Scientist: A phenylalanine between two prolines marks this site, on a Bacteroidota protein of the murein L,D-transpeptidase catalytic domain family.

The target is: MLYKLCFPLLLLGCIHCSGRKEHKTNRKPVPSTGTTTVSEETKRTETYAGRLLTYAQQNGYATDLAFLVDMKSSSGSNRFFVYSFEKKKIINKGLVTHGNCGEAFLTERRYGNTVGCNCTSLGKYKIGKKYYGRFGLAYKLHGLESTNNKAFERFVVLHGHSCVPDSETKPFPICQSNGCPTVSPHFLETLATYINKSEKPILLWIYE

Our first template, a 71-residue minibinder, is: QKFTREQLEAILAFFEMKESGELEELEKSGDPDAQALLANIQQYMKANADKLKKLGIKNAEDVKEAMRRLQ

Predicted starting complex, target first:
Amino acid sequence: MLYKLCFPLLLLGCIHCSGRKEHKTNRKPVPSTGTTTVSEETKRTETYAGRLLTYAQQNGYATDLAFLVDMKSSSGSNRFFVYSFEKKKIINKGLVTHGNCGEAFLTERRYGNTVGCNCTSLGKYKIGKKYYGRFGLAYKLHGLESTNNKAFERFVVLHGHSCVPDSETKPFPICQSNGCPTVSPHFLETLATYINKSEKPILLWIYE
Amino acid sequence: QKFTREQLEAILAFFEMKESGELEELEKSGDPDAQALLANIQQYMKANADKLKKLGIKNAEDVKEAMRRLQ
């Protein structure tokens, strides 16, 4: 189974985030041993989660949970994680797009932070204020690293689109965006319950 | 350039579906979700077509051979 330069934030849904695909698996892939596959996801997630908790504590962000996106995984895999620091485990997961980098369909993964590149920017984000735009509910994203520090200027937001299914489509990819992390509308509602309850800003880490 | 393991897994699944007749079943389905999946698969394969041709990958067996050569 997710751009043009867009500087005004107020009047539109994210122009560079219109993830239209002009926007879900039948056969088992050849399996590895199933236990090993689960362990690798868990090990990567725990490594990044541990580093993110330290960062959150030091910089005054939410320390009960965070969001992790593992871009090393296929877009058809549940690679968006809600990680509970308190429970030390993934408590929710879903599909998420990556940016098309200006191509009709990006086949060779790459990332970028340049205005208009339409790529995903890797790095830590602070999840900011919500708004309602052309795609409904959205959350502004603030890049916290040199790799994503243009994200706000680029109008990179967390939003939903119907092109993103609720169930895995691996080994096939899902739709791609113009750089916004785009999830299913139902998964966004789940994420909103976490974001709206939090006293401190929730961190989102997009890594590979 | 070579394909990644992820890319080869998707390409293998496509050729296996084509060779088994599952791809034709998707095409004949009236289900909008099946049609959307098919369109996405076809766009993915179109995006890879020049590279597949350059590397001589024409069927599931060619993909399996390429996967065996990965380190």
């Amino acid at each position: 189974m997710l751009y043009k330069l867009c500087f005004p934030l107020l009047l539109l849904g994210c122009i560079h985030c219109s993830g239209r695909k002009e926007h879900k698996t039948n056969r088992k892939p050849v399996p590895s041993t199933g236990t090993t596959t689960v362990s690798e996801e868990t090990k990567r997630t725990e490594t990044y989660a541990g580093r993110l908790l330290t960062y959150a504590q030091q910089n005054g962000y939410a320390t009960d949970l965070a969001f992790l996106v593992d871009m090393k995984s296929s877009s058809g895999s549940n690679r968006f994680f809600v990680y509970s620091f308190e429970k030390k485990k993934i408590i929710n997961k879903g599909l998420v797009t990556h940016g098309n980098c200006g191509e009709a369909f990006l086949t060779e993964r790459r990332y970028g932070n340049t205005v208009g590149c339409n790529c995903t920017s890797l790095g830590k984000y602070k999840i900011g204020k919500k708004y309602y735009g052309r795609f409904g509910l959205a959350y502004k994203l603030h890049g916290l690293e040199s790799t994503n520090n243009k994200a706000f200027e680029r109008f990179v937001v967390l939003h939903g689109h119907s092109c993103v299914p609720d169930s895995e489509t691996k080994p096939f990819p899902i739709c791609q965006s113009n750089g916004c992390p785009t999830v299913s509308p139902h998964f966004l509602e789940t994420l909103a319950t976490y974001i709206n309850k939090s006293e401190k800003p929730i961190l989102l880490w997009i890594y590979e | 350039q070579k394909f990644t393991r992820e890319q080869l897994e998707a390409i293998l699944a496509f050729f296996e579906m084509k060779e088994s007749g599952e791809l034709e079943e998707l095409e004949k389905s009236g289900d909008p979700d099946a049609q959307a999946l098919l369109a996405n698969i076809q766009q993915y394969m179109k995006a890879n077509a020049d590279k597949l041709k350059k590397l001589g990958i024409k069927n599931a067996e060619d993909v399996k051979e390429a996967m065996r050569r990965l380190q």

Colleague: That is the target's F172, which the binder's A13, M17 and I41 touch in the starting model. Every structure and binding effect we discuss is computed, not measured.

Scientist: How does N40Y rank against the template?

Colleague: Far below it in predicted binding. The binder's N40, in helix 3, hydrogen-bonds to the backbone of the target's P173. Tyrosine leaves no reliable pose, perhaps because its ring cannot fit where the small amide does.

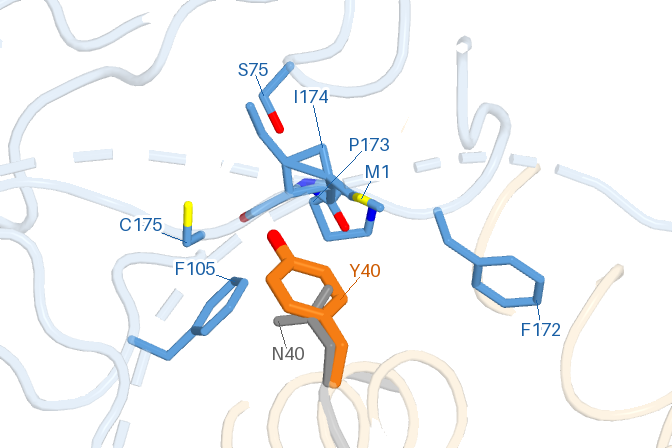
N40Y overlaid on the earlier pose near F172, P173 and I174, with old side chains gray, new ones orange and target residues blue. The close-ups each come from a single predicted structure, whose polar contacts are dashed; the text counts only contacts that most of the models share.

Scientist: How well does it bind after E6Y+F14L, both in helix 1?

Colleague: Less well, by prediction, and the pose is uncertain. E6 had a hydrogen bond to the target's S74 and a salt bridge to its R109, while F14 grazed F172. Tyrosine cannot form that bridge, but either swap could be responsible.

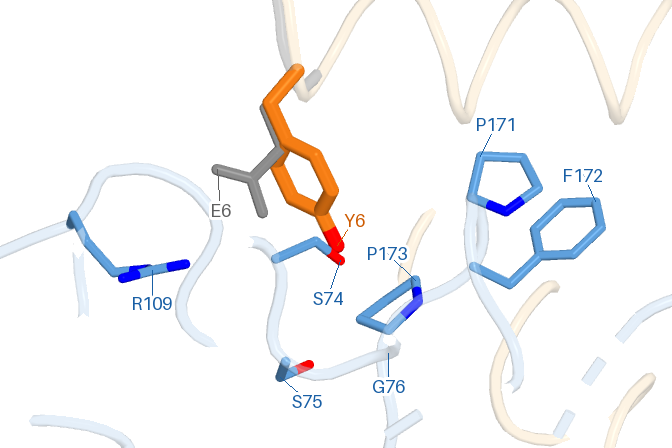
E6Y overlaid on the earlier pose, near the target's S74 and R109.

Scientist: What does A13L+A39G do?

Colleague: Predicted binding increases greatly, making this the new template. In helix 1, alanine touched only the target's F172, whereas leucine also reaches P171, plausibly burying more nonpolar surface. Position 39 makes no lasting contact either way. The binder shifts, bringing its A10 and F14 against F172 and its D33 against the target's P165, while Q7 and Q43 lose hydrogen bonds.

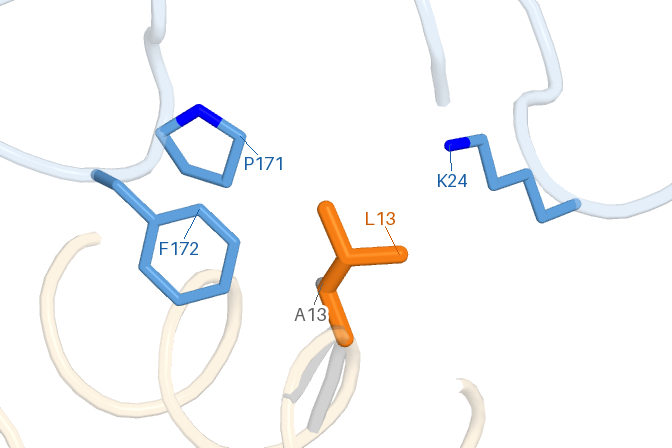
A13L by the target's P171 and F172, with the old binder overlaid on the new pose.

Scientist: Does E6K+F14M bind more tightly?

Colleague: No, it is predicted to be much weaker, with no dependable pose. The binder's E6 now only brushes the target, but F14 rests on F172. Losing that ring may matter, though the charge reversal could too.

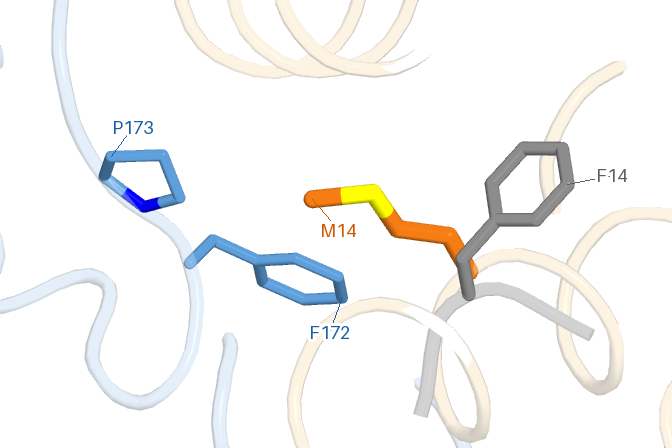
F14M beside the target's F172 and P173.

Scientist: Where does K64R rank?

Colleague: Below the template, computationally. Neither side chain at this helix 4 position holds onto the target. The pose moves, but the contacts don't explain the loss.

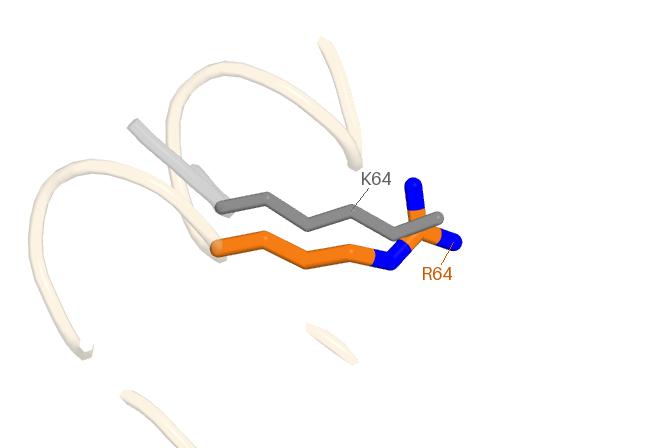
K64R, with no target residue near enough to draw.

Scientist: And how does it bind with A36K+Y44L, in helix 3?

Colleague: We'd expect it to bind far less well. A36 nestled against the target's C163 and P165, while lysine merely grazes S162, suggesting a poor fit for a long, charged chain. Leucine keeps Y44's contacts with the target's F105 and P173, but the binder's F14 and D33 lose contacts. The two swaps can't be separated.

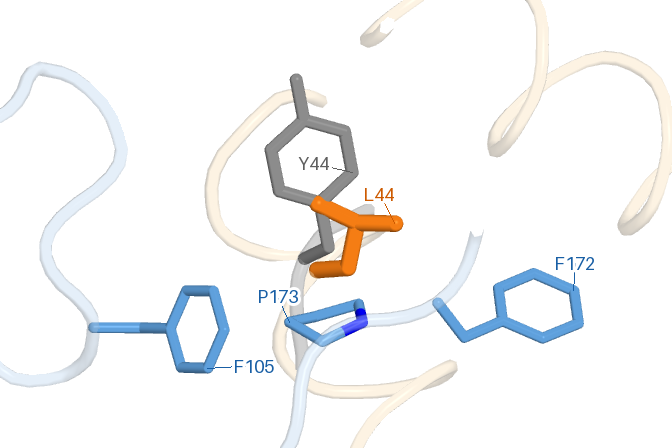
Y44L near the target's F105 and P173.

Scientist: What is the effect of F14Y+K64R?

Colleague: A large predicted decrease. Tyrosine only skims the target's F172, where phenylalanine sat firmly, and position 64 still makes no steady contact. The binder's Q7 gains hydrogen bonds, but A10 comes off F172 and D33 leaves the target's P165 and D166.

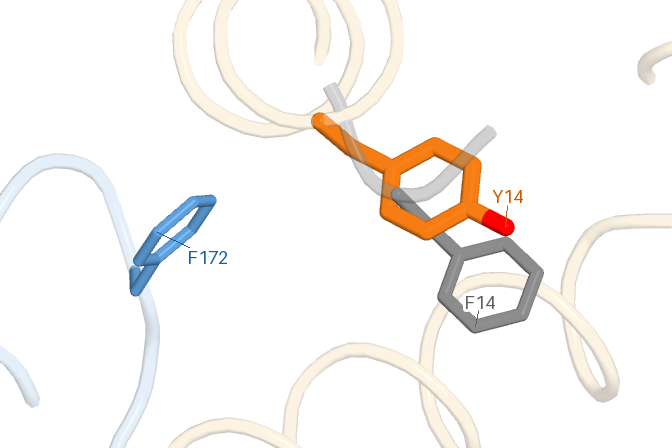
F14Y beside the target's F172.

Scientist: Is binding tighter with F14Y alone?

Colleague: No, the prediction is much weaker, so this template needs no K64R to suffer. The pose shifts, yet the ring still lies on the target's F172, leaving the cause unclear.

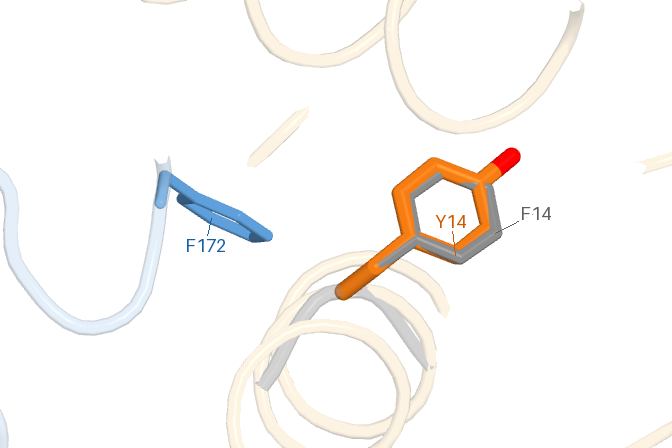
F14Y and the target's F172, with the old binder overlaid on the new pose.

Scientist: How would you rank A36H+N40Q?

Colleague: Far below the template in the predictions, with no convincing pose. Here the binder's N40 hydrogen-bonds to the backbones of the target's C163 and C175 and touches I174. Glutamine's extra carbon may misplace the amide, and histidine may crowd A36's spot against C163 and P165.

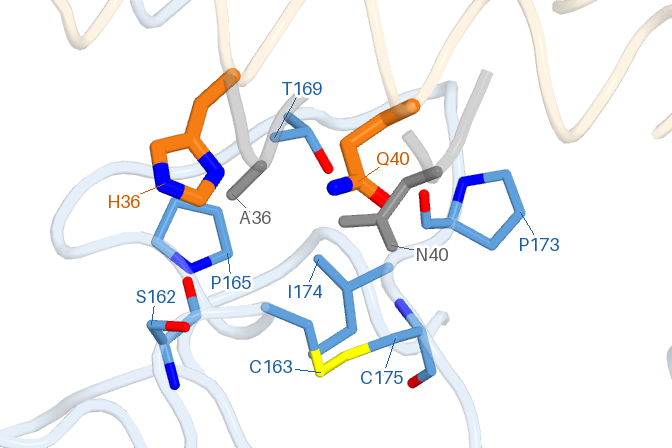
N40Q and A36H near the target's C163, P165, I174 and C175.

Scientist: How does F14L+D31E fare?

Colleague: It is expected to bind much less well. Leucine still meets the target's F172, and binder loop position 31 has no stable contact before or after. The binder shifts, with no obvious culprit.

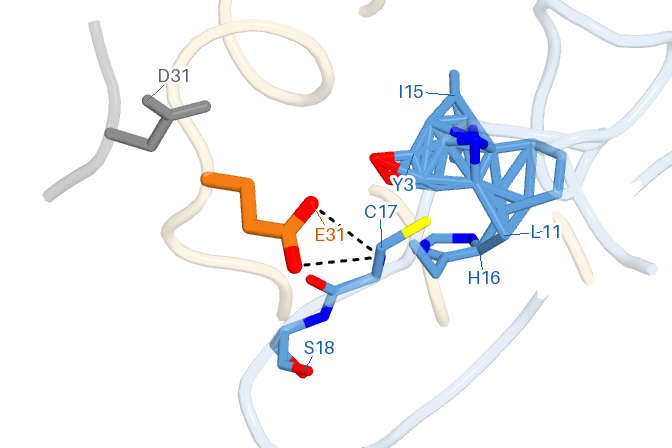
D31E with the target's Y3, L11 and H16.

Scientist: Classify L13A for me.

Colleague: Computed binding is sharply decreased. Alanine keeps the target's F172 but loses P171, and the binder's A10 and F14 lose their hold too, despite new contacts with the target's T107. Since G39 remains, this reversal points to leucine as the main source of the earlier gain.

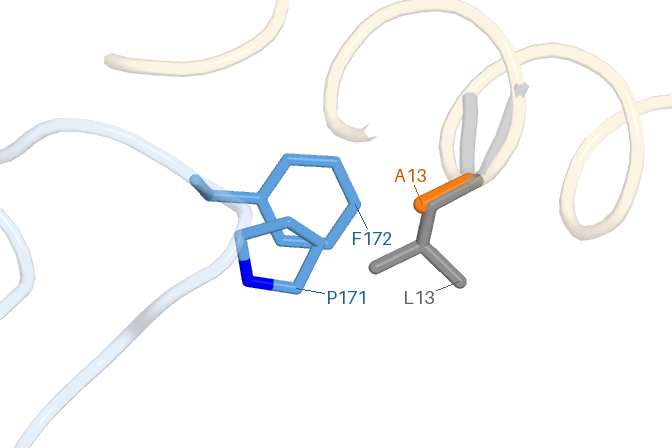
L13A by the target's P171 and F172, with the old binder overlaid on the new pose.

Scientist: Does N40F+Y44K tighten binding?

Colleague: No, predicted binding is far weaker and the pose unresolved. Phenylalanine cannot make N40's hydrogen bonds to the target's backbone, and lysine puts a charge where Y44 covered the target's nonpolar F105 and P173. Either could be costly.

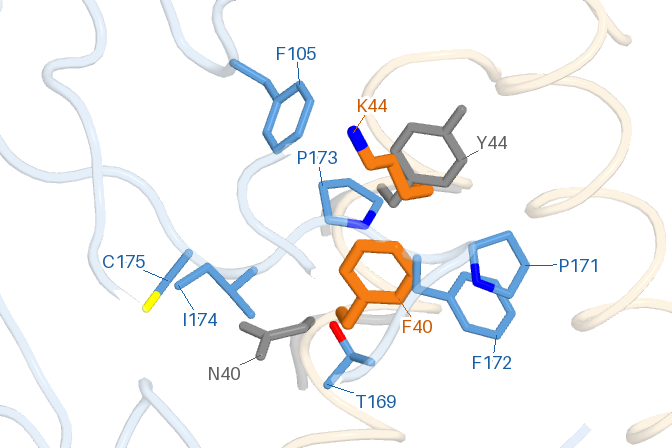
N40F and Y44K overlaid on the earlier pose, near the target's F105, P173 and C175.

Scientist: Where do you place Y44E?

Colleague: Far beneath the template, as modelled. The binder adopts a different pose, with glutamate just brushing the target's N26. The F105 and P173 patch presumably favors a broad ring over a carboxylate that would have to shed its water.

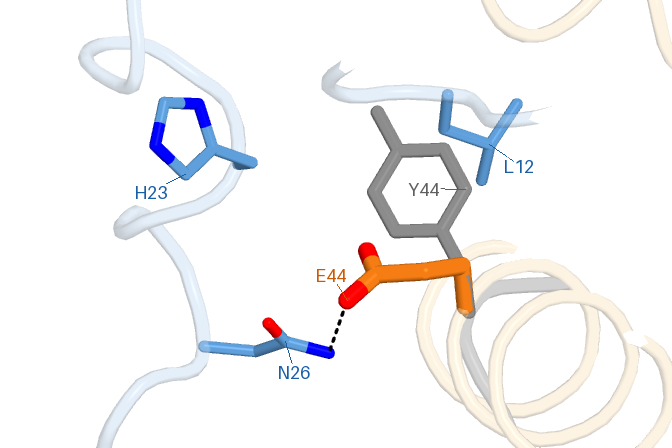
Y44E near the target's H23 and N26, with the old binder overlaid on the new pose.

Scientist: How well does D33N+Y44V bind?

Colleague: Much less well, going by the prediction, and no pose is trustworthy. D33, in helix 3, touched the target's P165 and hydrogen-bonded to D166's backbone, close to that residue's negative charge. Asparagine removes the like charge, while valine may be too short to cover the target's F105 and P173. The pairing hides their separate effects.

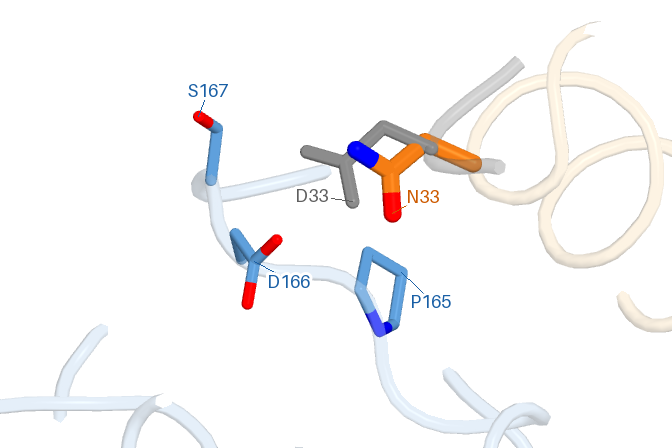
D33N near the target's P165 and D166.

Scientist: What happens with L13F+Q43R?

Colleague: Modelled binding drops steeply. Phenylalanine keeps the target's P171 and F172 and adds its L9. Arginine, in helix 3, gives up Q43's contact with the target's F105 and hardly reaches C163 and C175. That loss or the bulkier ring might unsettle the fit.

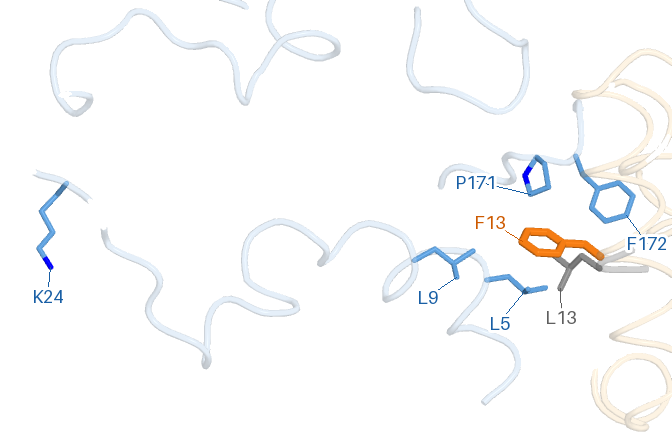
L13F among the target's L9, P171 and F172.

Scientist: Is F14Y+N48L a tighter binder?

Colleague: Yes, it is predicted to be, and it becomes the template. Tyrosine stays on the target's F172. In helix 3, leucine settles against the target's T107, where N48 had no steady contact. The binder's E6 regains its hydrogen bond to S74, and D33 leaves P165 and D166, losing a hydrogen bond but escaping the like charge. Since F14Y alone hurt, N48L seems to help, though we never see it alone.

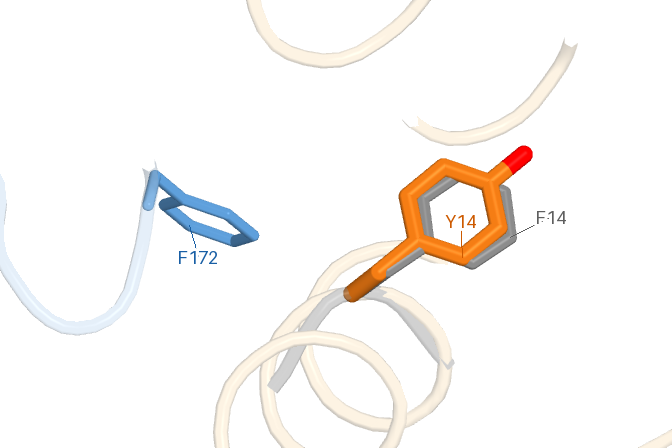
F14Y against the target's F172, with the old binder overlaid on the new pose.

Scientist: How does Q7N+A10G compare?

Colleague: It ranks below the template in predicted binding. Both swaps shorten helix 1 side chains. Q7 hydrogen-bonded to the backbone of the target's T107, which asparagine scarcely reaches, and glycine all but loses A10's contact with P171 and F172. Glycine may also loosen the helix.

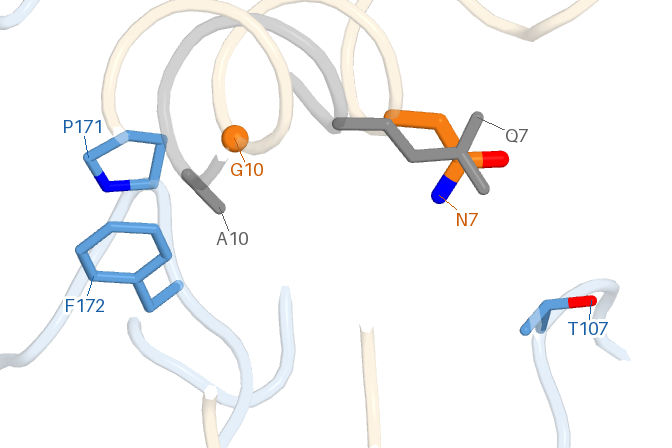
A10G and Q7N near the target's T107, P171 and F172.

Scientist: How well does it bind after D33N alone?

Colleague: Far better, by prediction, so this swap is kept. Aspartate had no steady contact in this template, whereas asparagine lies against the target's D166 and hydrogen-bonds to both its side chain and backbone. A neutral amide can donate to that carboxylate, which likely repelled aspartate. The binder's A36 and N40 regain contacts with C163, though L48 leaves T107. This suggests Y44V drove the earlier paired loss, although the template differed.

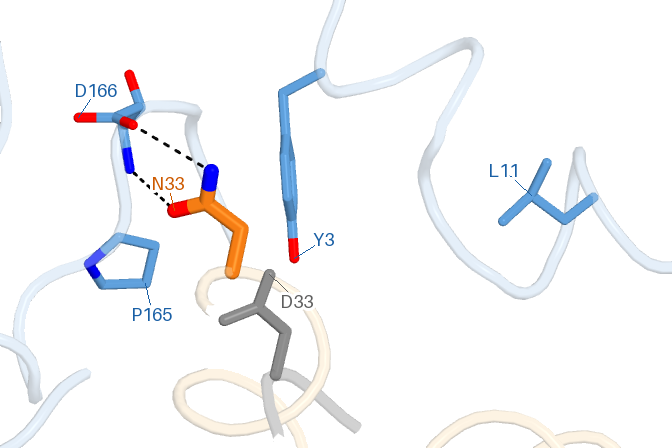
D33N beside the target's P165 and D166.

Scientist: Which design is best overall?

Colleague: That one, carrying A13L+F14Y+D33N+A39G+N48L. Its predicted binding is far above the start's, with a confidently modelled interface.

Its sequence is: QKFTREQLEAILLYFEMKESGELEELEKSGDPNAQALLGNIQQYMKALADKLKKLGIKNAEDVKEAMRRLQ

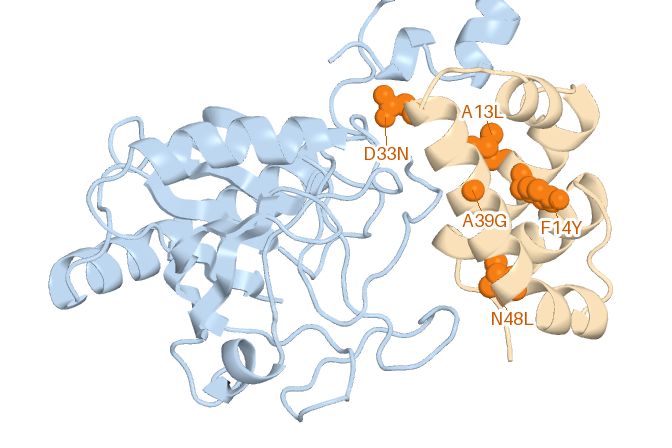
The whole final complex, with the target pale blue, the binder pale orange and side chains that differ from the start as orange spheres.

Scientist: So what does this target want from a binder?

Colleague: The predictions favor a nonpolar cradle for the target's P171 and F172, built from the binder's A10, L13, M17, I41 and an aromatic residue at 14, where tyrosine succeeded only alongside L48. They favor Y44 and Q43 over the target's F105, and a small A36 against C163. Two binder asparagines supply the hydrogen bonds: N40 to the backbones of C163 and C175, and N33 to D166.

They disfavor shrinking L13, enlarging N40, putting charge at 44 and facing D166 with an acid. Bulk at 36, glycine at 10 and smaller nonpolar residues at 44 also look unfavorable, though that evidence comes only from paired swaps.